The target was a bacterial protein containing an AsnC/Lrp transcription regulator ligand-binding domain.

Target sequence: MIAFVLCKLVAGLEQKAIQQIKSVRGVKDVYLTFGGWDAVLVAESDTIDKLSGLIVREVRGIHGVQTTETLVTTNL

Starting nanobody (VHH), numbered sequentially along the chain: QLQLVESGGGLVQAGGSLRLSCTASGSAFLMGWFRQGPGKEREFVAVIVVASGKPYYVDSVKGRFTISRDNAKNTLYLQMNSLKSEDTAVYYCAAIDLEDLTVIYWGKGTRVTVSS

Folding the sequences together gives this model.
Amino acid sequence: MIAFVLCKLVAGLEQKAIQQIKSVRGVKDVYLTFGGWDAVLVAESDTIDKLSGLIVREVRGIHGVQTTETLVTTNL
Amino acid sequence: QLQLVESGGGLVQAGGSLRLSCTASGSAFLMGWFRQGPGKEREFVAVIVVASGKPYYVDSVKGRFTISRDNAKNTLYLQMNSLKSEDTAVYYCAAIDLEDLTVIYWGKGTRVTVSS
């Protein structure tokens, strides 16, 4: 199961936050973006519960991650 | 406004192949394919990140389907091999806007019917 997660990052902490995001288990890729969002991460997990719990909570706990919004690739 | 036009759907025997095309009128961050089978909700099939060319697939199509893009033609492809009856669906091209990542554009869909 794959989801794309939009991230807003704290100015000045982007590189540190991205490195920590990349180390979260289940995060496959991180793309820098322009406009209203700073990054998109690709998350993969076996279940929706693992996807929501591990990725969103662990990612949102990272110093420098301000806001996240999940784009679901399936109807959940 | 990004417009997406799909083509290439049709009737095919199980084990056969089809190639779907989707031409986009502008730039996108992501392009991909979703499908809706009879009596089912729309589901993810495959996407490609436009800038990197990196693809992502649902597990049920890995090894059978290949997503690709011709940048010069601004056209997305889905090569579908080893088709099964469960692949019967309307296939929709989708794109995420490059400047506002919360905006999703959808094509009208192209029907794929896999006969046993």
């Amino acid at each position: 199961m794959i989801a794309f997660v939009l991230c807003k990052l704290v100015a000045g902490l982007e590189q540190k936050a991205i490195q920590q995001i990349k180390s979260v288990r289940g995060v496959k890729d991180v793309y820098l973006t322009f406009g209203g969002w700073d990054a998109v991460l690709v998350a993969e997990s076996d279940t929706i519960d693992k996807l929501s719990g591990l990725i969103v909570r662990e990612v949102r706990g990272i110093h420098g991650v301000q806001t996240t919004e999940t784009l679901v690739t399936t109807n959940l | 406004q990004l417009q997406l036009v799909e083509s290439g759907g049709g009737l095919v025997q199980a084990g056969g192949s089809l190639r779907l095309s989707c031409t986009a009128s502008g730039s996108a961050f992501l392009m991909g394919w979703f499908r809706q089978g009879p009596g089912k909700e729309r589901e993810f099939v495959a996407v490609i990140v436009v800038a990197s060319g990196k693809p992502y697939y649902v597990d049920s199509v890995k090894g059978r389907f290949t997503i690709s893009r011709d940048n010069a033609k601004n056209t997305l492809y889905l090569q579908m091999n080893s088709l099964k009856s469960e692949d019967t669906a309307v296939y929709y091209c989708a794109a995420i806007d490059l400047e506002d990542l919360t905006v999703i554009y959808w094509g009208k869909g192209t029907r794929v019917t896999v006969s046993s």

All structures and binding effects here were predicted by computation, and none was measured.

Grafting Val47→Ile, Ser52→Glu, Ile96→Val and Thr102→Trp onto the starting nanobody loosened its predicted grip on the target. Binder Val47 had rested against target Phe4, while the others made only glancing contact: Ser52 with target Tyr31, Ile96 with target Leu71, and Thr102 with target Leu6, Trp37 and Glu69. The variant could not be placed reliably, so no single swap could be blamed. The starting nanobody remained the parent sequence, the best so far and the base for the next design.

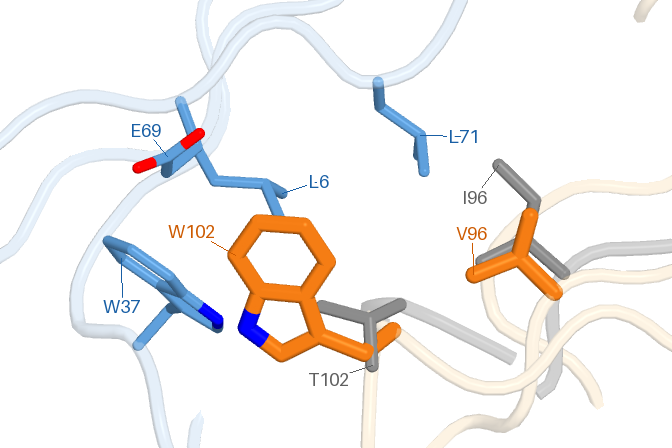
Thr102→Trp and Ile96→Val near target Leu6, Trp37, Glu69 and Leu71, with old side chains in gray, new ones in orange and target residues in blue. In every panel, a dashed line is a polar contact in that particular model; only those that persist from model to model count as bonds in the text.

Our calculations indicated that Val49→Trp with Tyr56→Glu strongly disfavored complex formation. Binder Val49 had leaned on target Tyr31. Binder Tyr56 had lain across target Ile2, Phe4, Asp29 and Val42, hydrogen bonding to Asp29 and Tyr31. No dependable pose emerged, but glutamate would remove that ring and put a negative charge near target Asp29, while tryptophan may have been too bulky.

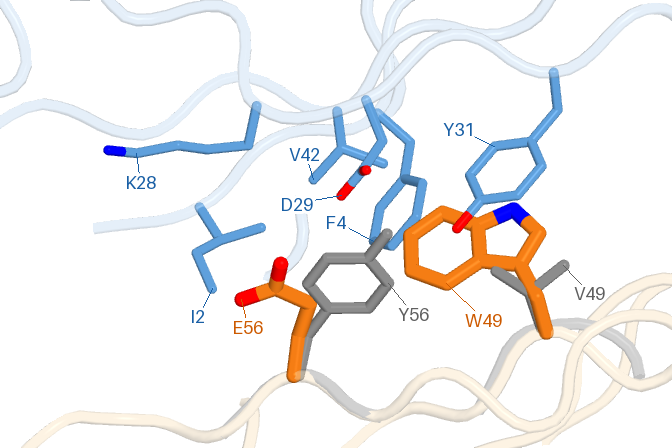
Tyr56→Glu and Val49→Trp laid onto the parent's pose, with target Ile2, Phe4, Asp29, Tyr31 and Val42.

With Tyr56→Ala alone, the binder's affinity was predicted to fall sharply. Alanine could neither cover the hydrophobic patch on the target's strands nor hydrogen bond to target Asp29 and Tyr31, and the design had no convincing binding mode. Since this swap added no charge or bulk, the tyrosine itself appeared to be an anchor.

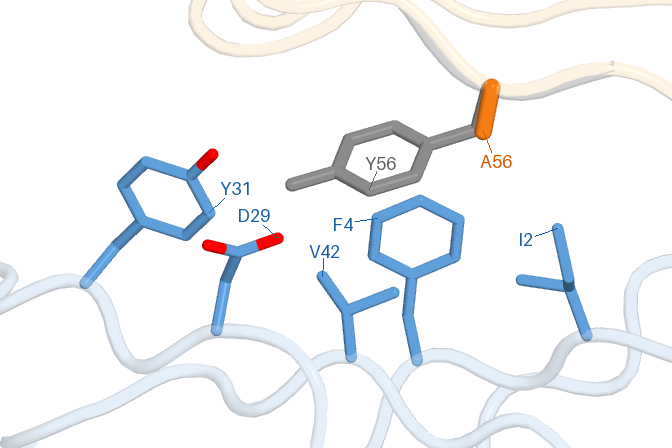
Tyr56→Ala laid onto the parent's pose, with target Ile2, Phe4, Asp29, Tyr31 and Val42.

We called Leu30→Ala a winner for predicted binding. The leucine had pressed against target Phe4, which the alanine only grazed. Elsewhere, binder Ile96 gained contact with Phe4 as binder Tyr56 lost it, and binder Ser52 settled against target Tyr31 and hydrogen bonded to it. Trimming the side chain may have let the nanobody seat itself better around these rings. This design became the parent sequence.

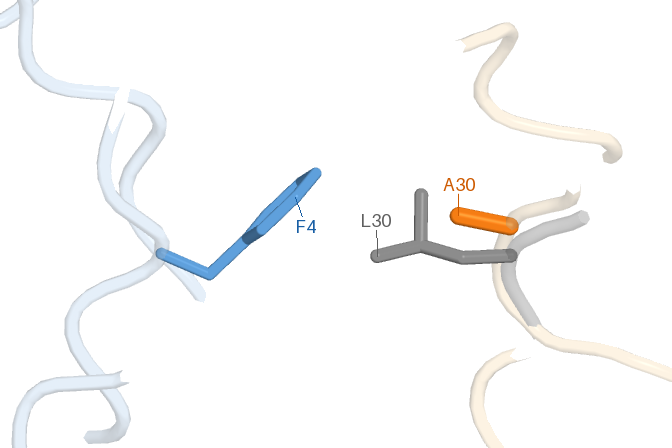
Leu30→Ala beside target Phe4.

Against the target, Ala28→Val, Met31→Gln, Val47→Ile and Ala51→Ile together made for a better predicted binder. Ile47 kept the valine's contact with target Phe4, and Ile51 reached target Tyr31, where alanine had made no lasting contact. Binder positions 28 and 31 had no steady partner before or after. Extra hydrophobic cover on the target's aromatic rings was a plausible cause, though no swap was isolated. All four were carried forward.

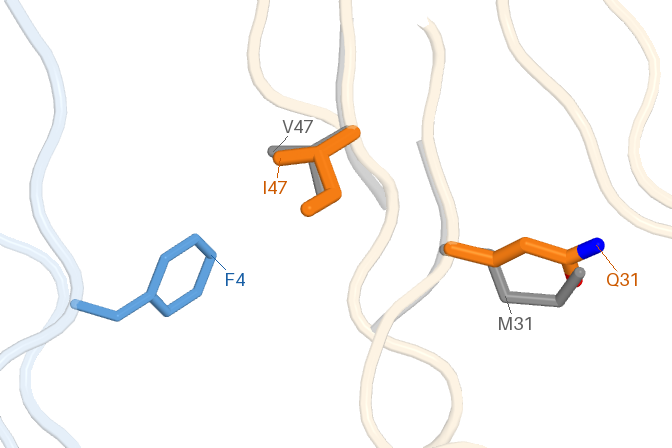
Val47→Ile and Met31→Gln, with target Phe4.

The computed binding outlook for Ile104→Pro was negative. Both residues sat against target Leu76, so the contacts did not explain the decline. Proline may have constrained the binder's backbone unfavorably.

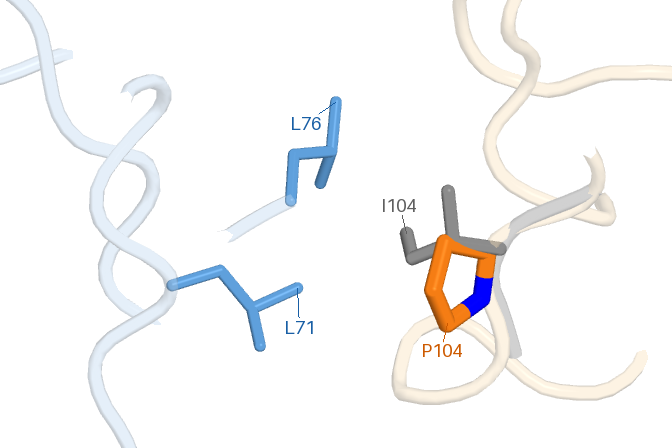
Ile104→Pro near target Leu71 and Leu76.

Putting Ser52→Tyr into the parent sequence loosened its modelled grip. The tyrosine still touched target Tyr31, but traded the serine's hydrogen bond to that residue for one to the backbone of target Leu32. Its neighbors changed partners too: binder Ile51 lost target Tyr31, binder Phe29 exchanged Tyr31 for target Thr33, and binder Lys54 moved its packing from target Asp29 to Tyr31. The large ring seemed to disturb an arrangement that serine fitted well.

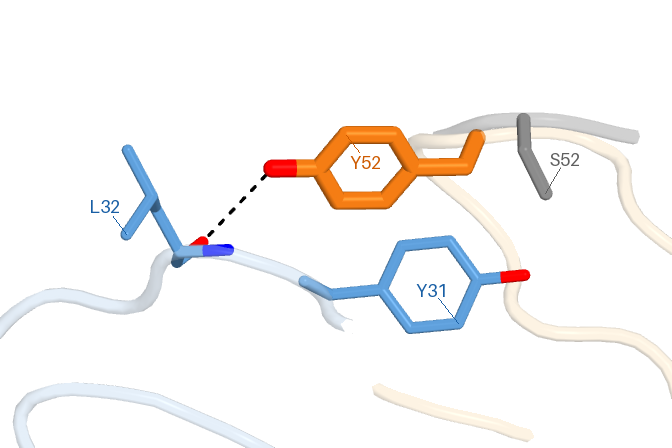
Ser52→Tyr with target Tyr31 and Leu32.

The calculations indicated that Val49→Tyr with Leu101→Phe heavily disfavored the complex. In the parent, binder Val49 touched target Phe4 and Tyr31, and binder Leu101 nestled among target Leu6, Thr33 and Trp37. Rigid aromatic rings may have overfilled either site, but the variant had no trustworthy pose and the effects could not be separated.

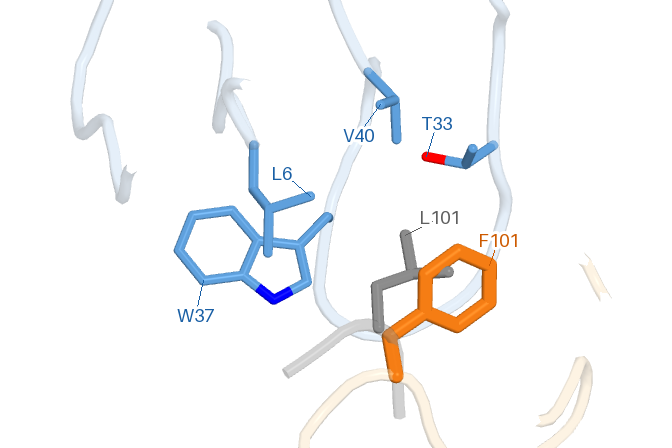
Leu101→Phe laid onto the parent's pose, with target Leu6, Thr33, Trp37 and Val40.

When the binder carried Tyr56→Val and Ile96→Tyr, its expected affinity fell steeply. Valine could not reproduce the hydrogen bonds from Tyr56 to target Asp29 and Tyr31, and had less reach toward target Val42. Binder Ile96 had lain against target Phe4, where tyrosine might crowd. The binding geometry was uncertain, but the earlier alanine result suggested that losing Tyr56 could account for much of the damage.

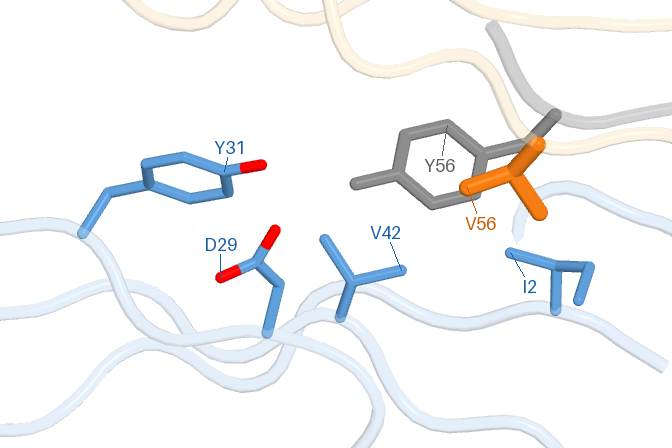
Tyr56→Val with target Ile2, Asp29, Tyr31 and Val42.

We judged Ile96→Val with Leu101→Lys a loser for predicted binding. Val96 still met target Phe4. Lys101 kept target Leu6 and Thr33, added Val40 and hydrogen bonded to the backbone of target Phe34, but gave up Trp37. Binder Ala30 and Phe44 gained contact with target Phe4 and Ile2 respectively, while binder Val49 lost Phe4. Placing a charge in a largely hydrophobic site may have cost more than the hydrogen bond returned, although the smaller Val96 could also have contributed.

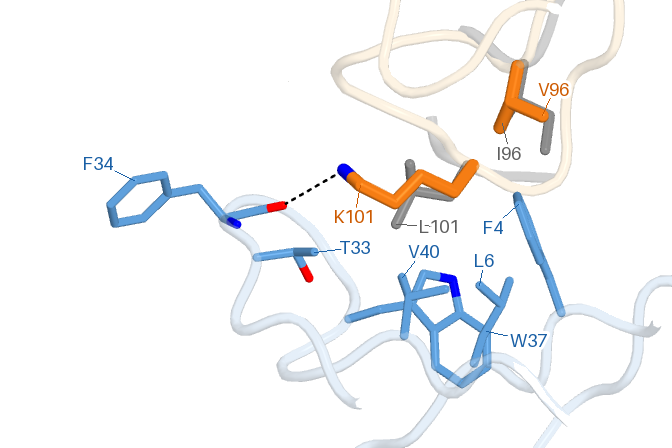
Leu101→Lys and Ile96→Val with target Phe4, Leu6, Thr33, Phe34, Trp37 and Val40.

Val49→Leu made for a worse binder in the predictions. Leucine touched target Phe4 and Tyr31 just as valine had, but binder Phe29 lost both rings and met target Thr33 instead. Even one extra carbon at position 49 was apparently enough to displace a neighbor.

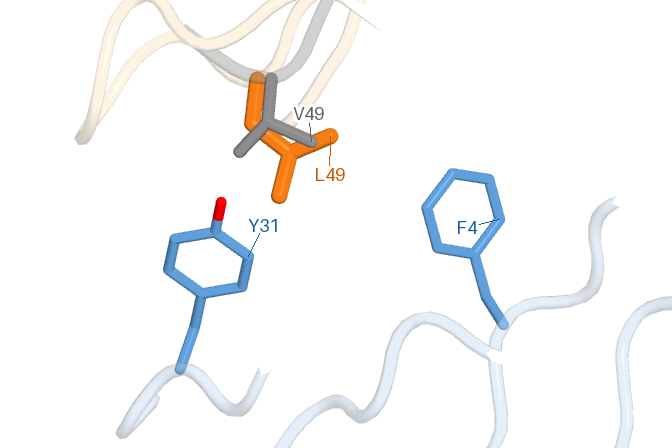
Val49→Leu with target Phe4 and Tyr31.

For Gly53→Leu with Asp100→Glu, the computed binding outlook was positive. Binder position 53 made no consistent target contact with either residue. The longer Glu100 just brushed target Trp37, whereas aspartate had lacked a steady partner. So light a touch hardly explained the gain, and an effect on the binder's loop shapes was only a possibility. Both swaps joined the parent sequence.

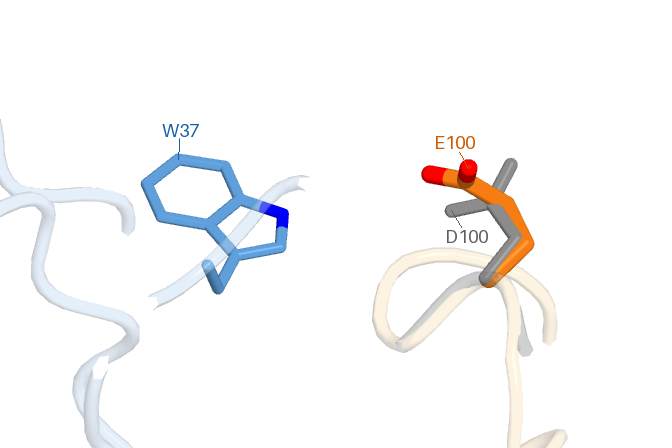
Asp100→Glu near target Trp37.

Grafting Ile47→Glu, Lys54→Asn, Ile96→Thr and Leu101→Tyr onto the new parent greatly weakened its predicted grip. The isoleucines had both contacted target Phe4, Lys54 had formed a salt bridge with target Asp29, and Leu101 had sat against target Leu6, Thr33 and Trp37. No credible pose was found. Polar groups beside Phe4, the loss of the positive charge and a larger residue at position 101 could each have hurt.

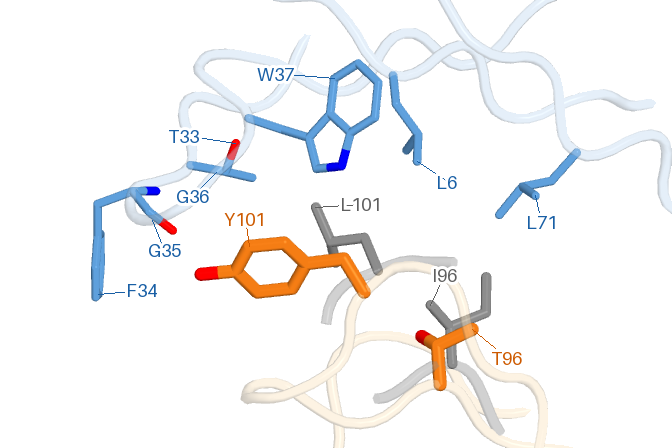
Leu101→Tyr and Ile96→Thr laid onto the parent's pose, with target residues including Leu6, Thr33, Trp37 and Leu71.

By our calculations, Phe29→Lys strongly disfavored complex formation. The binder's phenylalanine had fitted against target Phe4, Tyr31 and Val40, and the lysine variant could not be positioned with confidence. A flexible, charged chain was probably a poor substitute for a flat ring in this aromatic cluster.

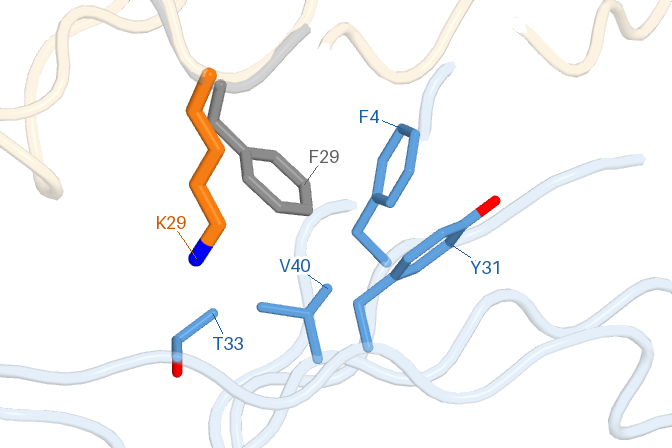
Phe29→Lys laid onto the parent's pose, with target Phe4, Tyr31, Thr33 and Val40.

With Val49→Tyr as the only swap, affinity was expected to drop a long way. Valine had tucked against target Tyr31, while the tyrosine variant had no well-defined pose. Together with the milder loss from leucine, this suggested a tight limit on size at binder position 49.

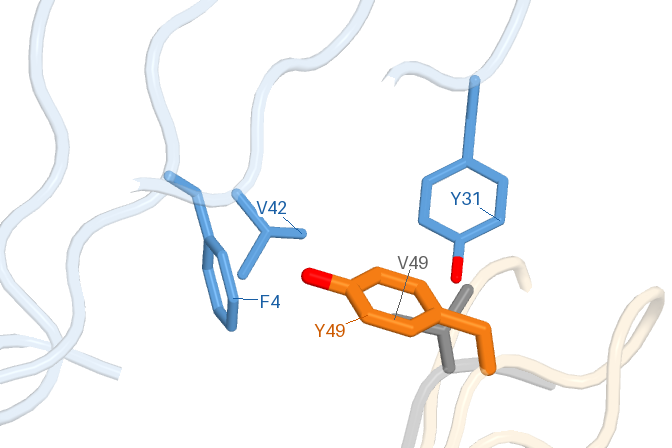
Val49→Tyr with target Phe4, Tyr31 and Val42.

We called the combination of Phe29→Val, Val49→Tyr, Ser52→Met and Lys54→Asn a heavy loser for predicted binding. It removed the ring that met target Phe4, Tyr31 and Val40, the hydroxyl that bonded to target Tyr31, and the charge that paired with target Asp29. No reliable complex resulted. Because Val49→Tyr had been very damaging alone, the design said little about the other swaps.

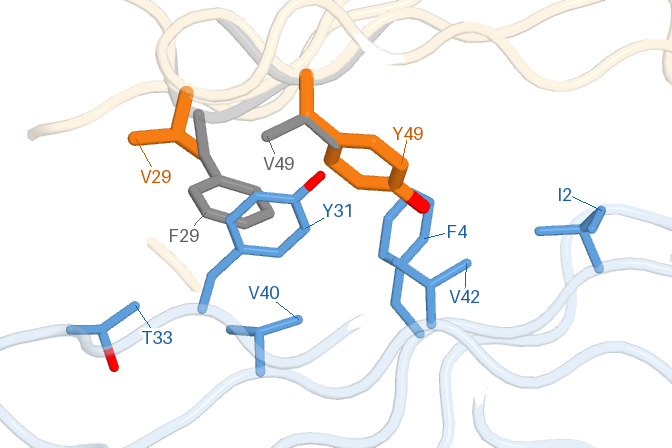
Val49→Tyr and Phe29→Val laid onto the parent's pose, with target Ile2, Phe4, Tyr31, Thr33, Val40 and Val42.

The best design overall carried Ala28→Val, Leu30→Ala, Met31→Gln, Val47→Ile, Ala51→Ile, Gly53→Leu and Asp100→Glu. It was predicted to bind far better than the starting nanobody, with moderate confidence in the modelled interface.

Final sequence: QLQLVESGGGLVQAGGSLRLSCTASGSVFAQGWFRQGPGKEREFVAIIVVISLKPYYVDSVKGRFTISRDNAKNTLYLQMNSLKSEDTAVYYCAAIDLEELTVIYWGKGTRVTVSS

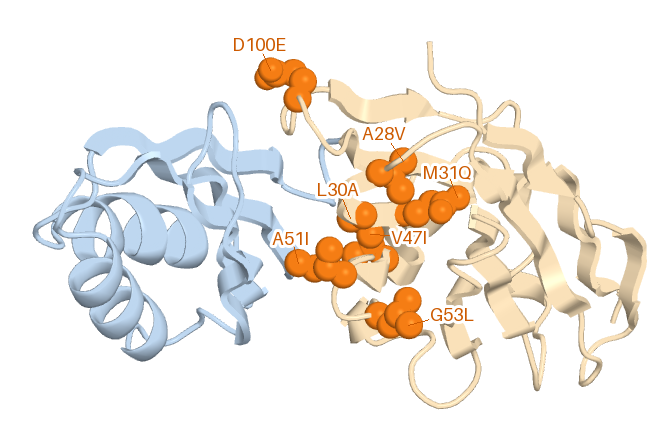
The final complex, with the target in pale blue, the binder in pale orange and side chains that differ from the start as orange spheres.

The predictions favored a binder that covered the target's strands around Phe4 and Tyr31 with closely fitted hydrophobic side chains. Single swaps gave the clearest guidance for the binder: an aromatic Phe29, a Tyr56 able to hydrogen bond to target Asp29 and Tyr31, and compact residues at Ala30, Val49 and Ser52. Isoleucine was also preferred over proline at position 104, which joined binder Phe34 and Trp106 around target Leu76.

Combined swaps gave less direct support for binder Ile47 and Ile96 on target Phe4, Ile51 on target Tyr31, a positive Lys54 opposite target Asp29, and an aliphatic Leu101 against target Leu6, Thr33 and Trp37. The predictions argued against removing the binder's Tyr56, enlarging its positions 49 or 52, or putting charges into its hydrophobic contacts.